# Tuning a minibinder against Protein U

The target was Protein U from Myxococcus xanthus, possibly a single domain of it: ATATANLNVTANVGGACSIGSGAGGGTLNFGTYDPVVVNSALGVDLFGTGSLSVQCTLLSTAVITLGQGLYPAAGSTAAVPLRRMRNAASTDYLSYFLYMDVTRLIAWGNTSGTGLPFLGLGLPVPVQVYGTVPRGQNVPSGTYNDTVVATITF

The starting design was an 84-residue minibinder: NLSMSEKDKERKERNKRIYEEFLTSFRAIQDLYWEGLKEGDEKKIKKAEKLAKILAEKYKPAFEEFDGEDWKELFKFVEEEANQ

Predicted starting complex, target first:
Amino acid sequence: ATATANLNVTANVGGACSIGSGAGGGTLNFGTYDPVVVNSALGVDLFGTGSLSVQCTLLSTAVITLGQGLYPAAGSTAAVPLRRMRNAASTDYLSYFLYMDVTRLIAWGNTSGTGLPFLGLGLPVPVQVYGTVPRGQNVPSGTYNDTVVATITF
Amino acid sequence: NLSMSEKDKERKERNKRIYEEFLTSFRAIQDLYWEGLKEGDEKKIKKAEKLAKILAEKYKPAFEEFDGEDWKELFKFVEEEANQ
């Protein structure tokens, strides 16, 4: 089985920033989630990374936010998203988290206070998205997908 | 005196090294900027801005030589490395 996430990007007209979506609009592919052994309750979390292509005018400031996805869990908010991927063939869900740091301590939200501050260099750069699919989720086999909208506000 | 295939391979390896060096500094600058914002530390914010100018000037000439295929390859490389 595989798990994937797409980051969709919108640029505002006349802005100092852009965020890439086309072929470079990254996919965060967690790979295989094994609920029985490797990623069982007694096993380990499943990690993945993706990237966004961002370019902002030198010294411009921006905040990059990530939406709640298509299938947020009950209680999900813009500030504290509870994101889920959905099984392609059923209504089963696999919870996952997106972080702005490599140590996966700072959740990536969809408000100015929970997004990633960004300082422009005038050059296109990758911005990493760090993901975790927690261990111990008892879910049926299949492909799990979600789409998260990335927004850059400047 | 390198063949065309060897020259292409050498260019790709050089581009990767340049980009990796850039990304290391870029990430450090963004971390400093973020720390400055979280702490309200204007000295850190101004230092990050000064370093951003220096980094942009240093790498602008090299990046201007990268074409669209170069950028696709570099972003793919970064994405694959991050998926350790």

All structures and outcomes here were computed rather than measured, with shifts in binding reflecting how a prediction rated each candidate's interface.

The site was a stretch of beta strands and loops with a hydrophobic run from target L116 to P126. The binder's first helix laid Y19, F22, L23, F26, Y33 and W34 along that run. Its second helix reached target L59, L119, L121 and L123, while its third met S53 and P124 through P126.

Each candidate was made from the best design so far and compared with it. All changes were to the binder.

## 1. K to E at position 53

Owing to this change, the modelled complex weakened. In the second helix, lysine had only grazed target L58 and L59, whereas glutamate settled against them, and binder L55 lost contact with target L121. A negative charge may have been costly beside those leucines. The starting design stayed.

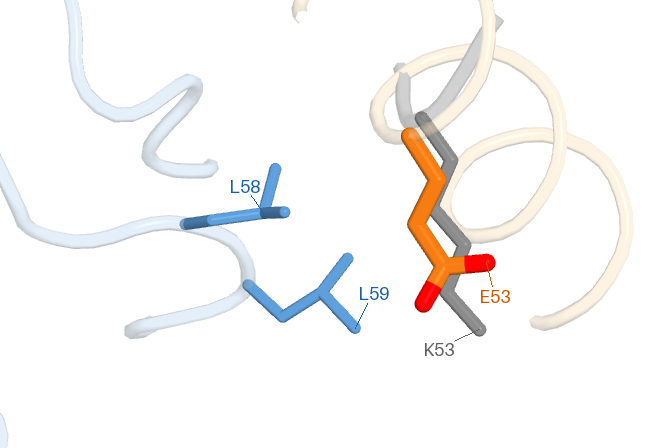
K to E at position 53, with the old side chain in gray, the new one in orange, and target L58 and L59 in blue. In every panel, a dashed line is a polar contact in that particular model; the text follows the consensus of the predictions, so the two can differ.

## 2. A to T at position 62

Predicted affinity with threonine showed no real departure from the best design so far. Neither residue at this second-helix position held a steady target contact, which probably explains why the added bulk and hydroxyl mattered little. The change was dropped.

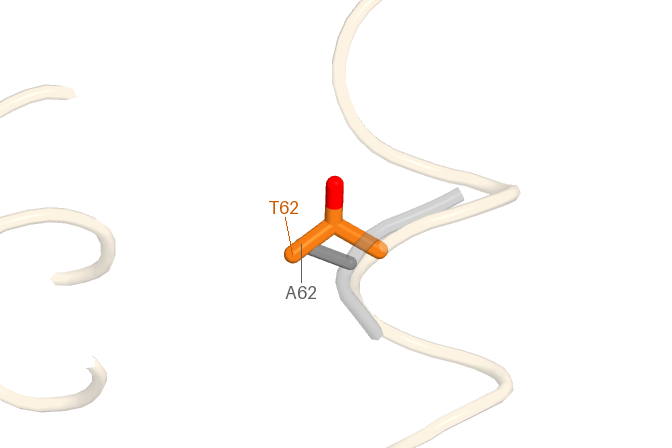
A to T at position 62, with no target residue near enough to show.

## 3. F to L at position 22

There was reason to expect that this change made binding neither stronger nor weaker. Phenylalanine in the first helix had rested on target L121, L123 and V125, while leucine merely brushed L121 and L123. The full ring seemed dispensable, although the design kept it.

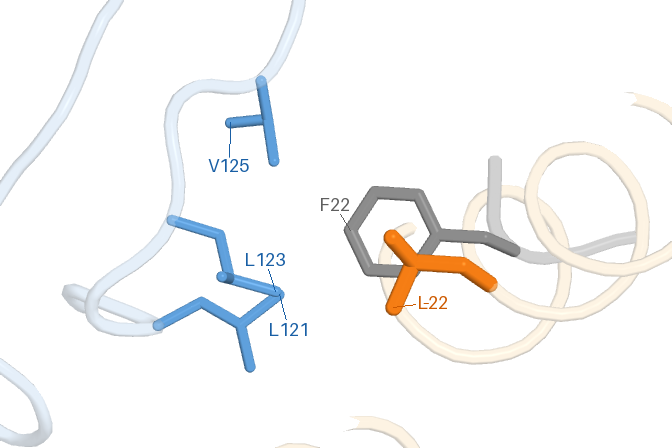
F to L at position 22, beside target L121, L123 and V125.

## 4. F to V at position 63

The valine variant was predicted to leave the binder slightly better able to bind. This second-helix position gave up its contact with target L123. Elsewhere, binder F75 reached target G22 and binder V78 left target P126. These contacts did not readily explain the gain, but the candidate became the best design so far.

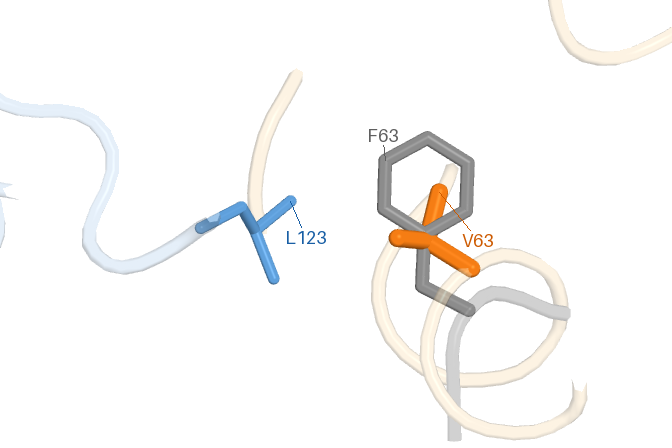
F to V at position 63, near target L123.

## 5. Q to N at position 30 and E to G at position 79

Given these changes, computed binding dropped. In the first helix, Q30 had touched target F118 and L119 and hydrogen-bonded to the L119 backbone. N30 lost that packing but bonded to the backbones of both P117 and L119. In the third helix, G79 lost glutamate's contact with target A23. Glycine may also have loosened the helix, though neither change was tested alone. Both were set aside.

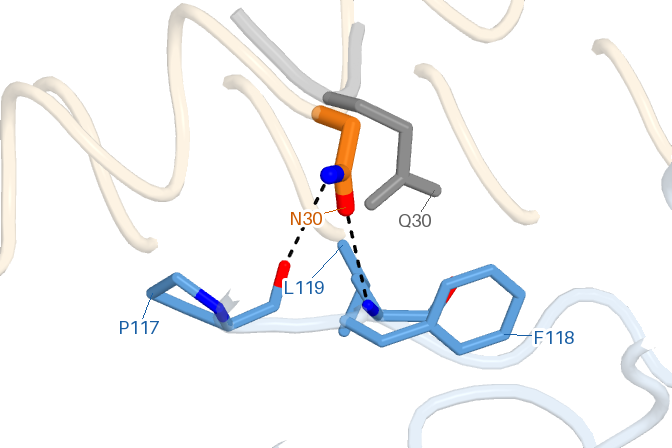
Q to N at position 30, with target P117, F118 and L119.

## 6. Y to W at position 33 and E to N at position 79

Owing to this pair, the predicted complex strengthened slightly. In the first helix, tryptophan covered the same target residues as tyrosine (T61, P117, F118 and L119) with a broader ring. N79 traded contact with target A23 for a hydrogen bond to S51, and binder R27 gained one to target Q128. Either change could have helped, and both were carried forward.

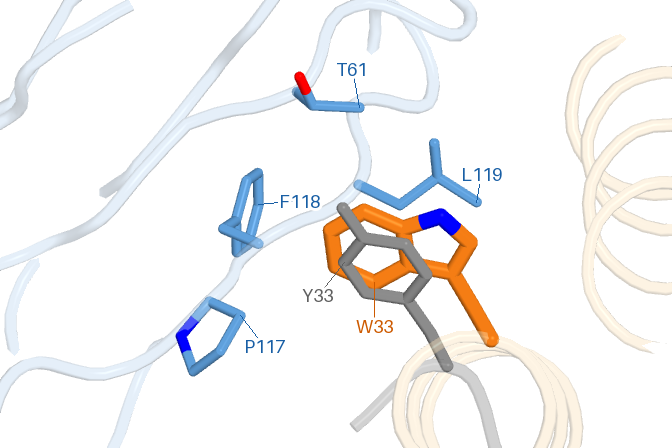
Y to W at position 33, with target T61, P117, F118 and L119.

## 7. K to I at position 60 and W to V at position 71

Expected affinity with these changes was about that of the best design so far. Binder K60 in the second helix had leaned on target L123, and binder W71 in the third on target P124. Neither replacement made steady contact. New packing, including binder Y59 against target L123, may have compensated. Neither change was kept.

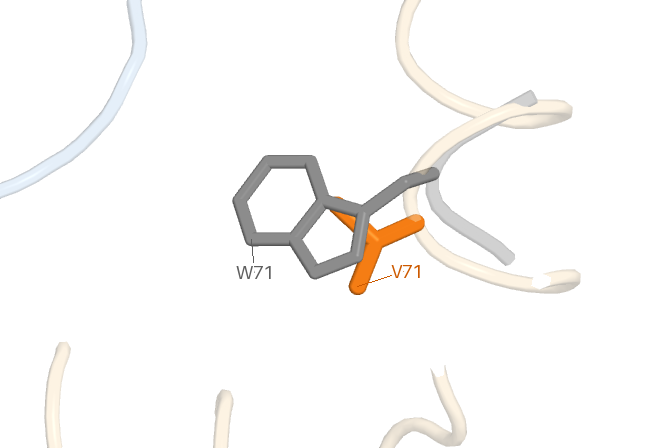
W to V at position 71, with the previous binder overlaid on the new pose and no target residue close enough to draw.

## 8. F to Y at position 75

There was reason to expect that tyrosine made binding slightly stronger. This third-helix ring stayed against target G24, S51 and P126, added A23, and now hydrogen-bonded to S53. A ring tipped with a hydroxyl plausibly suited a patch that mixed proline with serines. This became the best design so far.

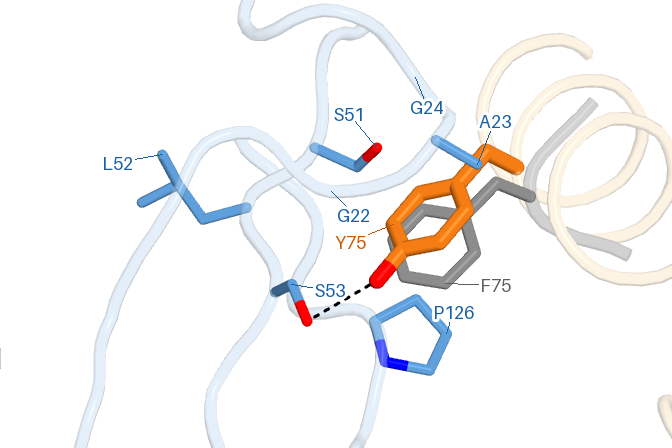
F to Y at position 75, among target G22, A23, G24, S51, L52, S53 and P126.

## 9. F to L at position 26

The leucine variant was predicted to leave the binder about as able to bind as before. From the first helix, it kept phenylalanine's contacts with target L121 and V125 but lost F118. Binder Q30 picked up that target residue, perhaps offsetting the loss. The design retained F26.

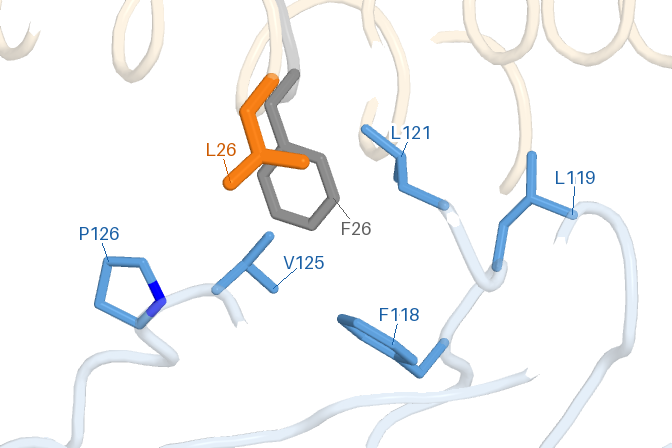
F to L at position 26, facing target F118, L119, L121, V125 and P126.

## 10. L to W at position 55, K to Y at position 60 and L to F at position 74

Given these changes, modelled binding fell sharply. In the second helix, L55 had skimmed target L121, whereas W55 lay against L121, L123 and V125. Y60 kept lysine's contact with target L123, and third-helix F74 newly reached target P126.

However, binder F22 left target L121, binder W34 left target M100, and binder R27 lost its bond to target Q128. The added rings may together have disturbed the existing fit. All were discarded.

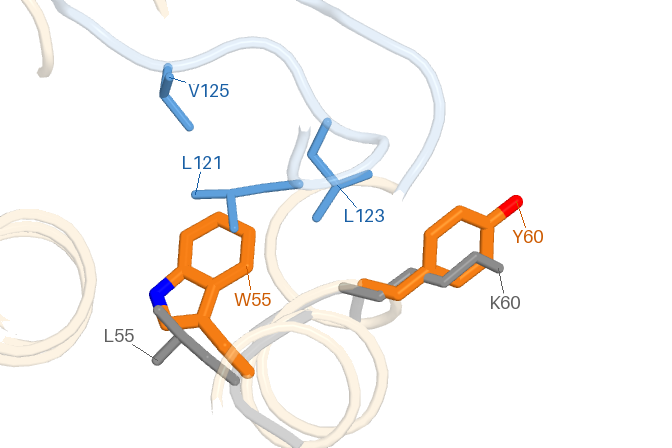
L to W at position 55 and K to Y at position 60, with target L121, L123 and V125.

## 11. N to H at position 79

With histidine here, the predicted complex held together much as before. Asparagine had by now been only lightly touching target T49, G50 and S51. Histidine met T49 and hydrogen-bonded to it, but binder R27 lost its bond to target Q128, possibly an even trade. N79 stayed.

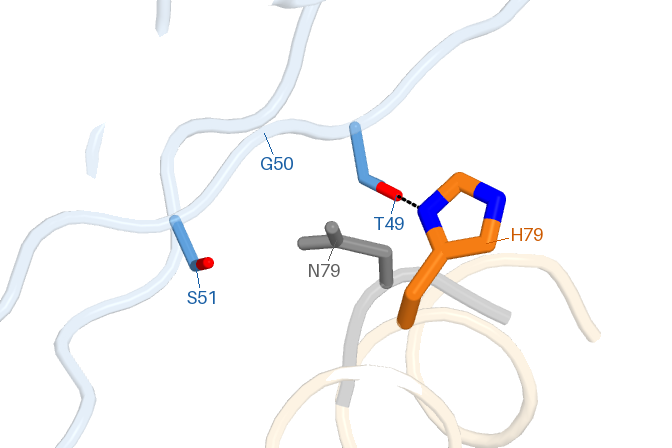
N to H at position 79, next to target T49, G50 and S51.

## 12. E to W at position 81

Predicted affinity with tryptophan showed a steep decline from the best design so far. Glutamate, in a loop near the binder's end, had made only glancing contact with target Q128. The variant could not be placed reliably, so its contacts offered no explanation. A large hydrophobic ring may have been ill-suited to polar surroundings. The change was rejected.

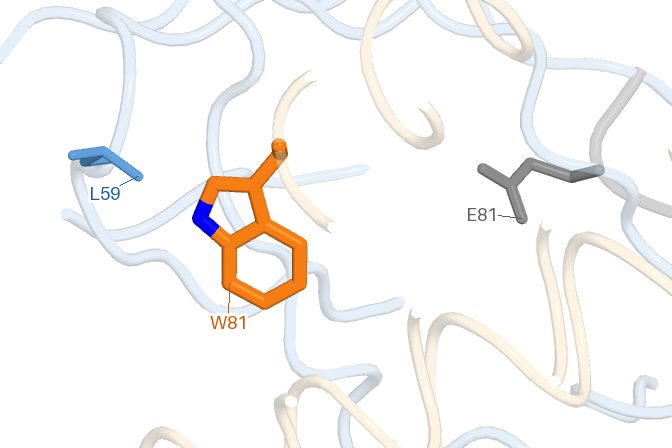
E to W at position 81, with the previous binder overlaid on the new pose and target L59 shown.

## 13. Y to M at position 19, Q to N at position 30 and V to F at position 63

There was reason to expect that these changes made binding far stronger. In the first helix, flexible M19 reached target P126, which tyrosine had no longer been touching steadily. N30 exchanged glutamine's packing against target L119 for a hydrogen bond to the P117 backbone, keeping the bond to L119. The restored F63 spanned target L123 and P124, where valine had met only P124. Binder Y75 lost its bond to target S53.

No single change could take the credit. N30 had appeared in a losing pair, and removing F63 had once helped slightly, so their value may have depended on context. All three were carried forward.

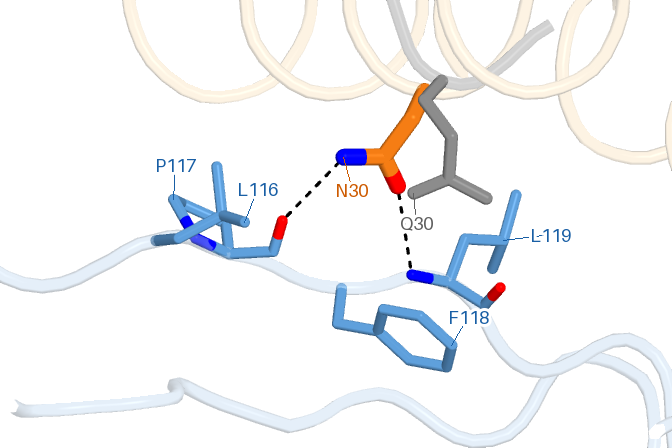
Q to N at position 30, alongside target L116, P117, F118 and L119.

## 14. W to I at position 33

The isoleucine variant was predicted to leave the binder much less able to bind. Tryptophan had covered target T61 and P117 through L119, and without it no dependable pose emerged. Since tyrosine had also served here, the patch probably needed a broad aromatic face. W33 remained.

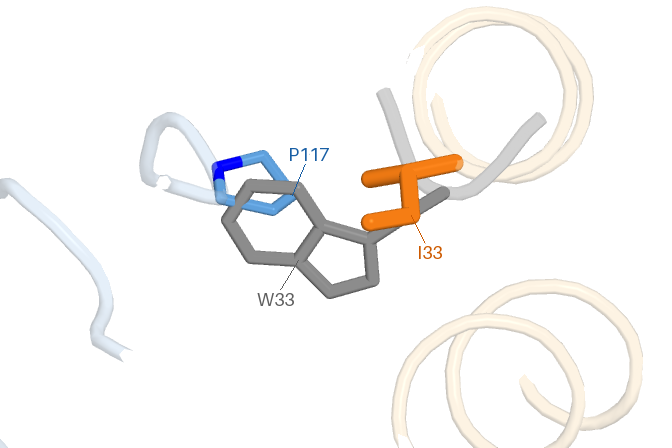
W to I at position 33, with the previous binder overlaid on the new pose and target P117 shown.

## 15. Y to A at position 75 and N to H at position 79

Given this pair, computed binding dropped steeply. Y75 had nestled against target A23, G24, S51 and P126, while N79 had touched target G50 and hydrogen-bonded to the side chain and backbone of S51. The new placement was too uncertain to interpret. Histidine alone had been tolerated in an earlier design, making the lost ring the likelier cause. Neither change was kept.

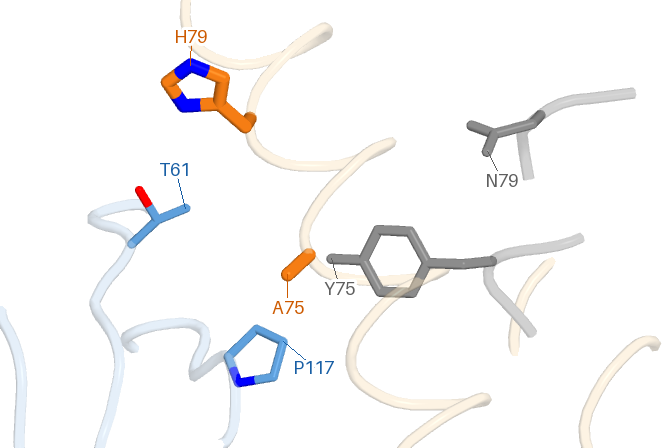
Y to A at position 75 and N to H at position 79, with the previous binder overlaid on the new pose and target T61 and P117 shown.

## The resulting design

Candidate 13 was the best overall, with predicted binding far better than at the start. It carried M19, N30, W33, Y75 and N79, while position 63 had returned to phenylalanine.

Its sequence was: NLSMSEKDKERKERNKRIMEEFLTSFRAINDLWWEGLKEGDEKKIKKAEKLAKILAEKYKPAFEEFDGEDWKELYKFVNEEANQ

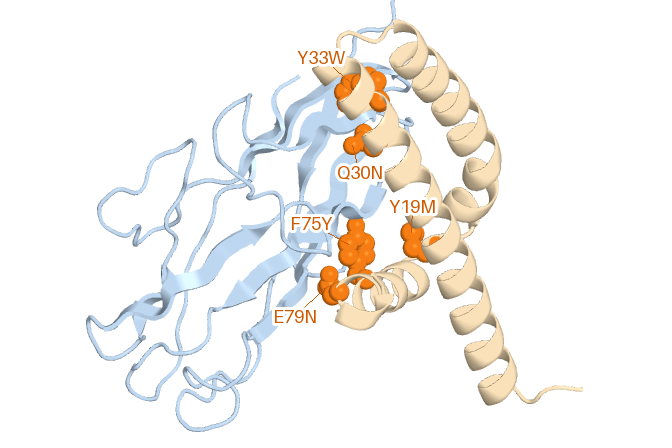
The final complex, with the target in pale blue, the binder in pale orange, and side chains that differ from the start as orange spheres.

## What Protein U wants from a binder

The predictions favored aromatic anchors at binder positions 33 and 75: tryptophan over target T61 and P117 through L119, and tyrosine where target P126 met small and polar residues. Between them, hydrophobic side chains at binder positions 19, 22, 23, 26 and 63 covered target L121 through P126, with leucine tolerated at either 22 or 26.

The favored design also placed short polar side chains against the target's strands, with binder N30 bonding to target P117 and L119, and binder N79 to target S51. Both arrived alongside other changes, and the largest predicted gain belonged to M19, N30 and F63 together.

The predictions argued against stripping either anchor of its ring, putting glutamate at binder position 53 or tryptophan at 81, and loading 55, 60 and 74 with aromatics at once.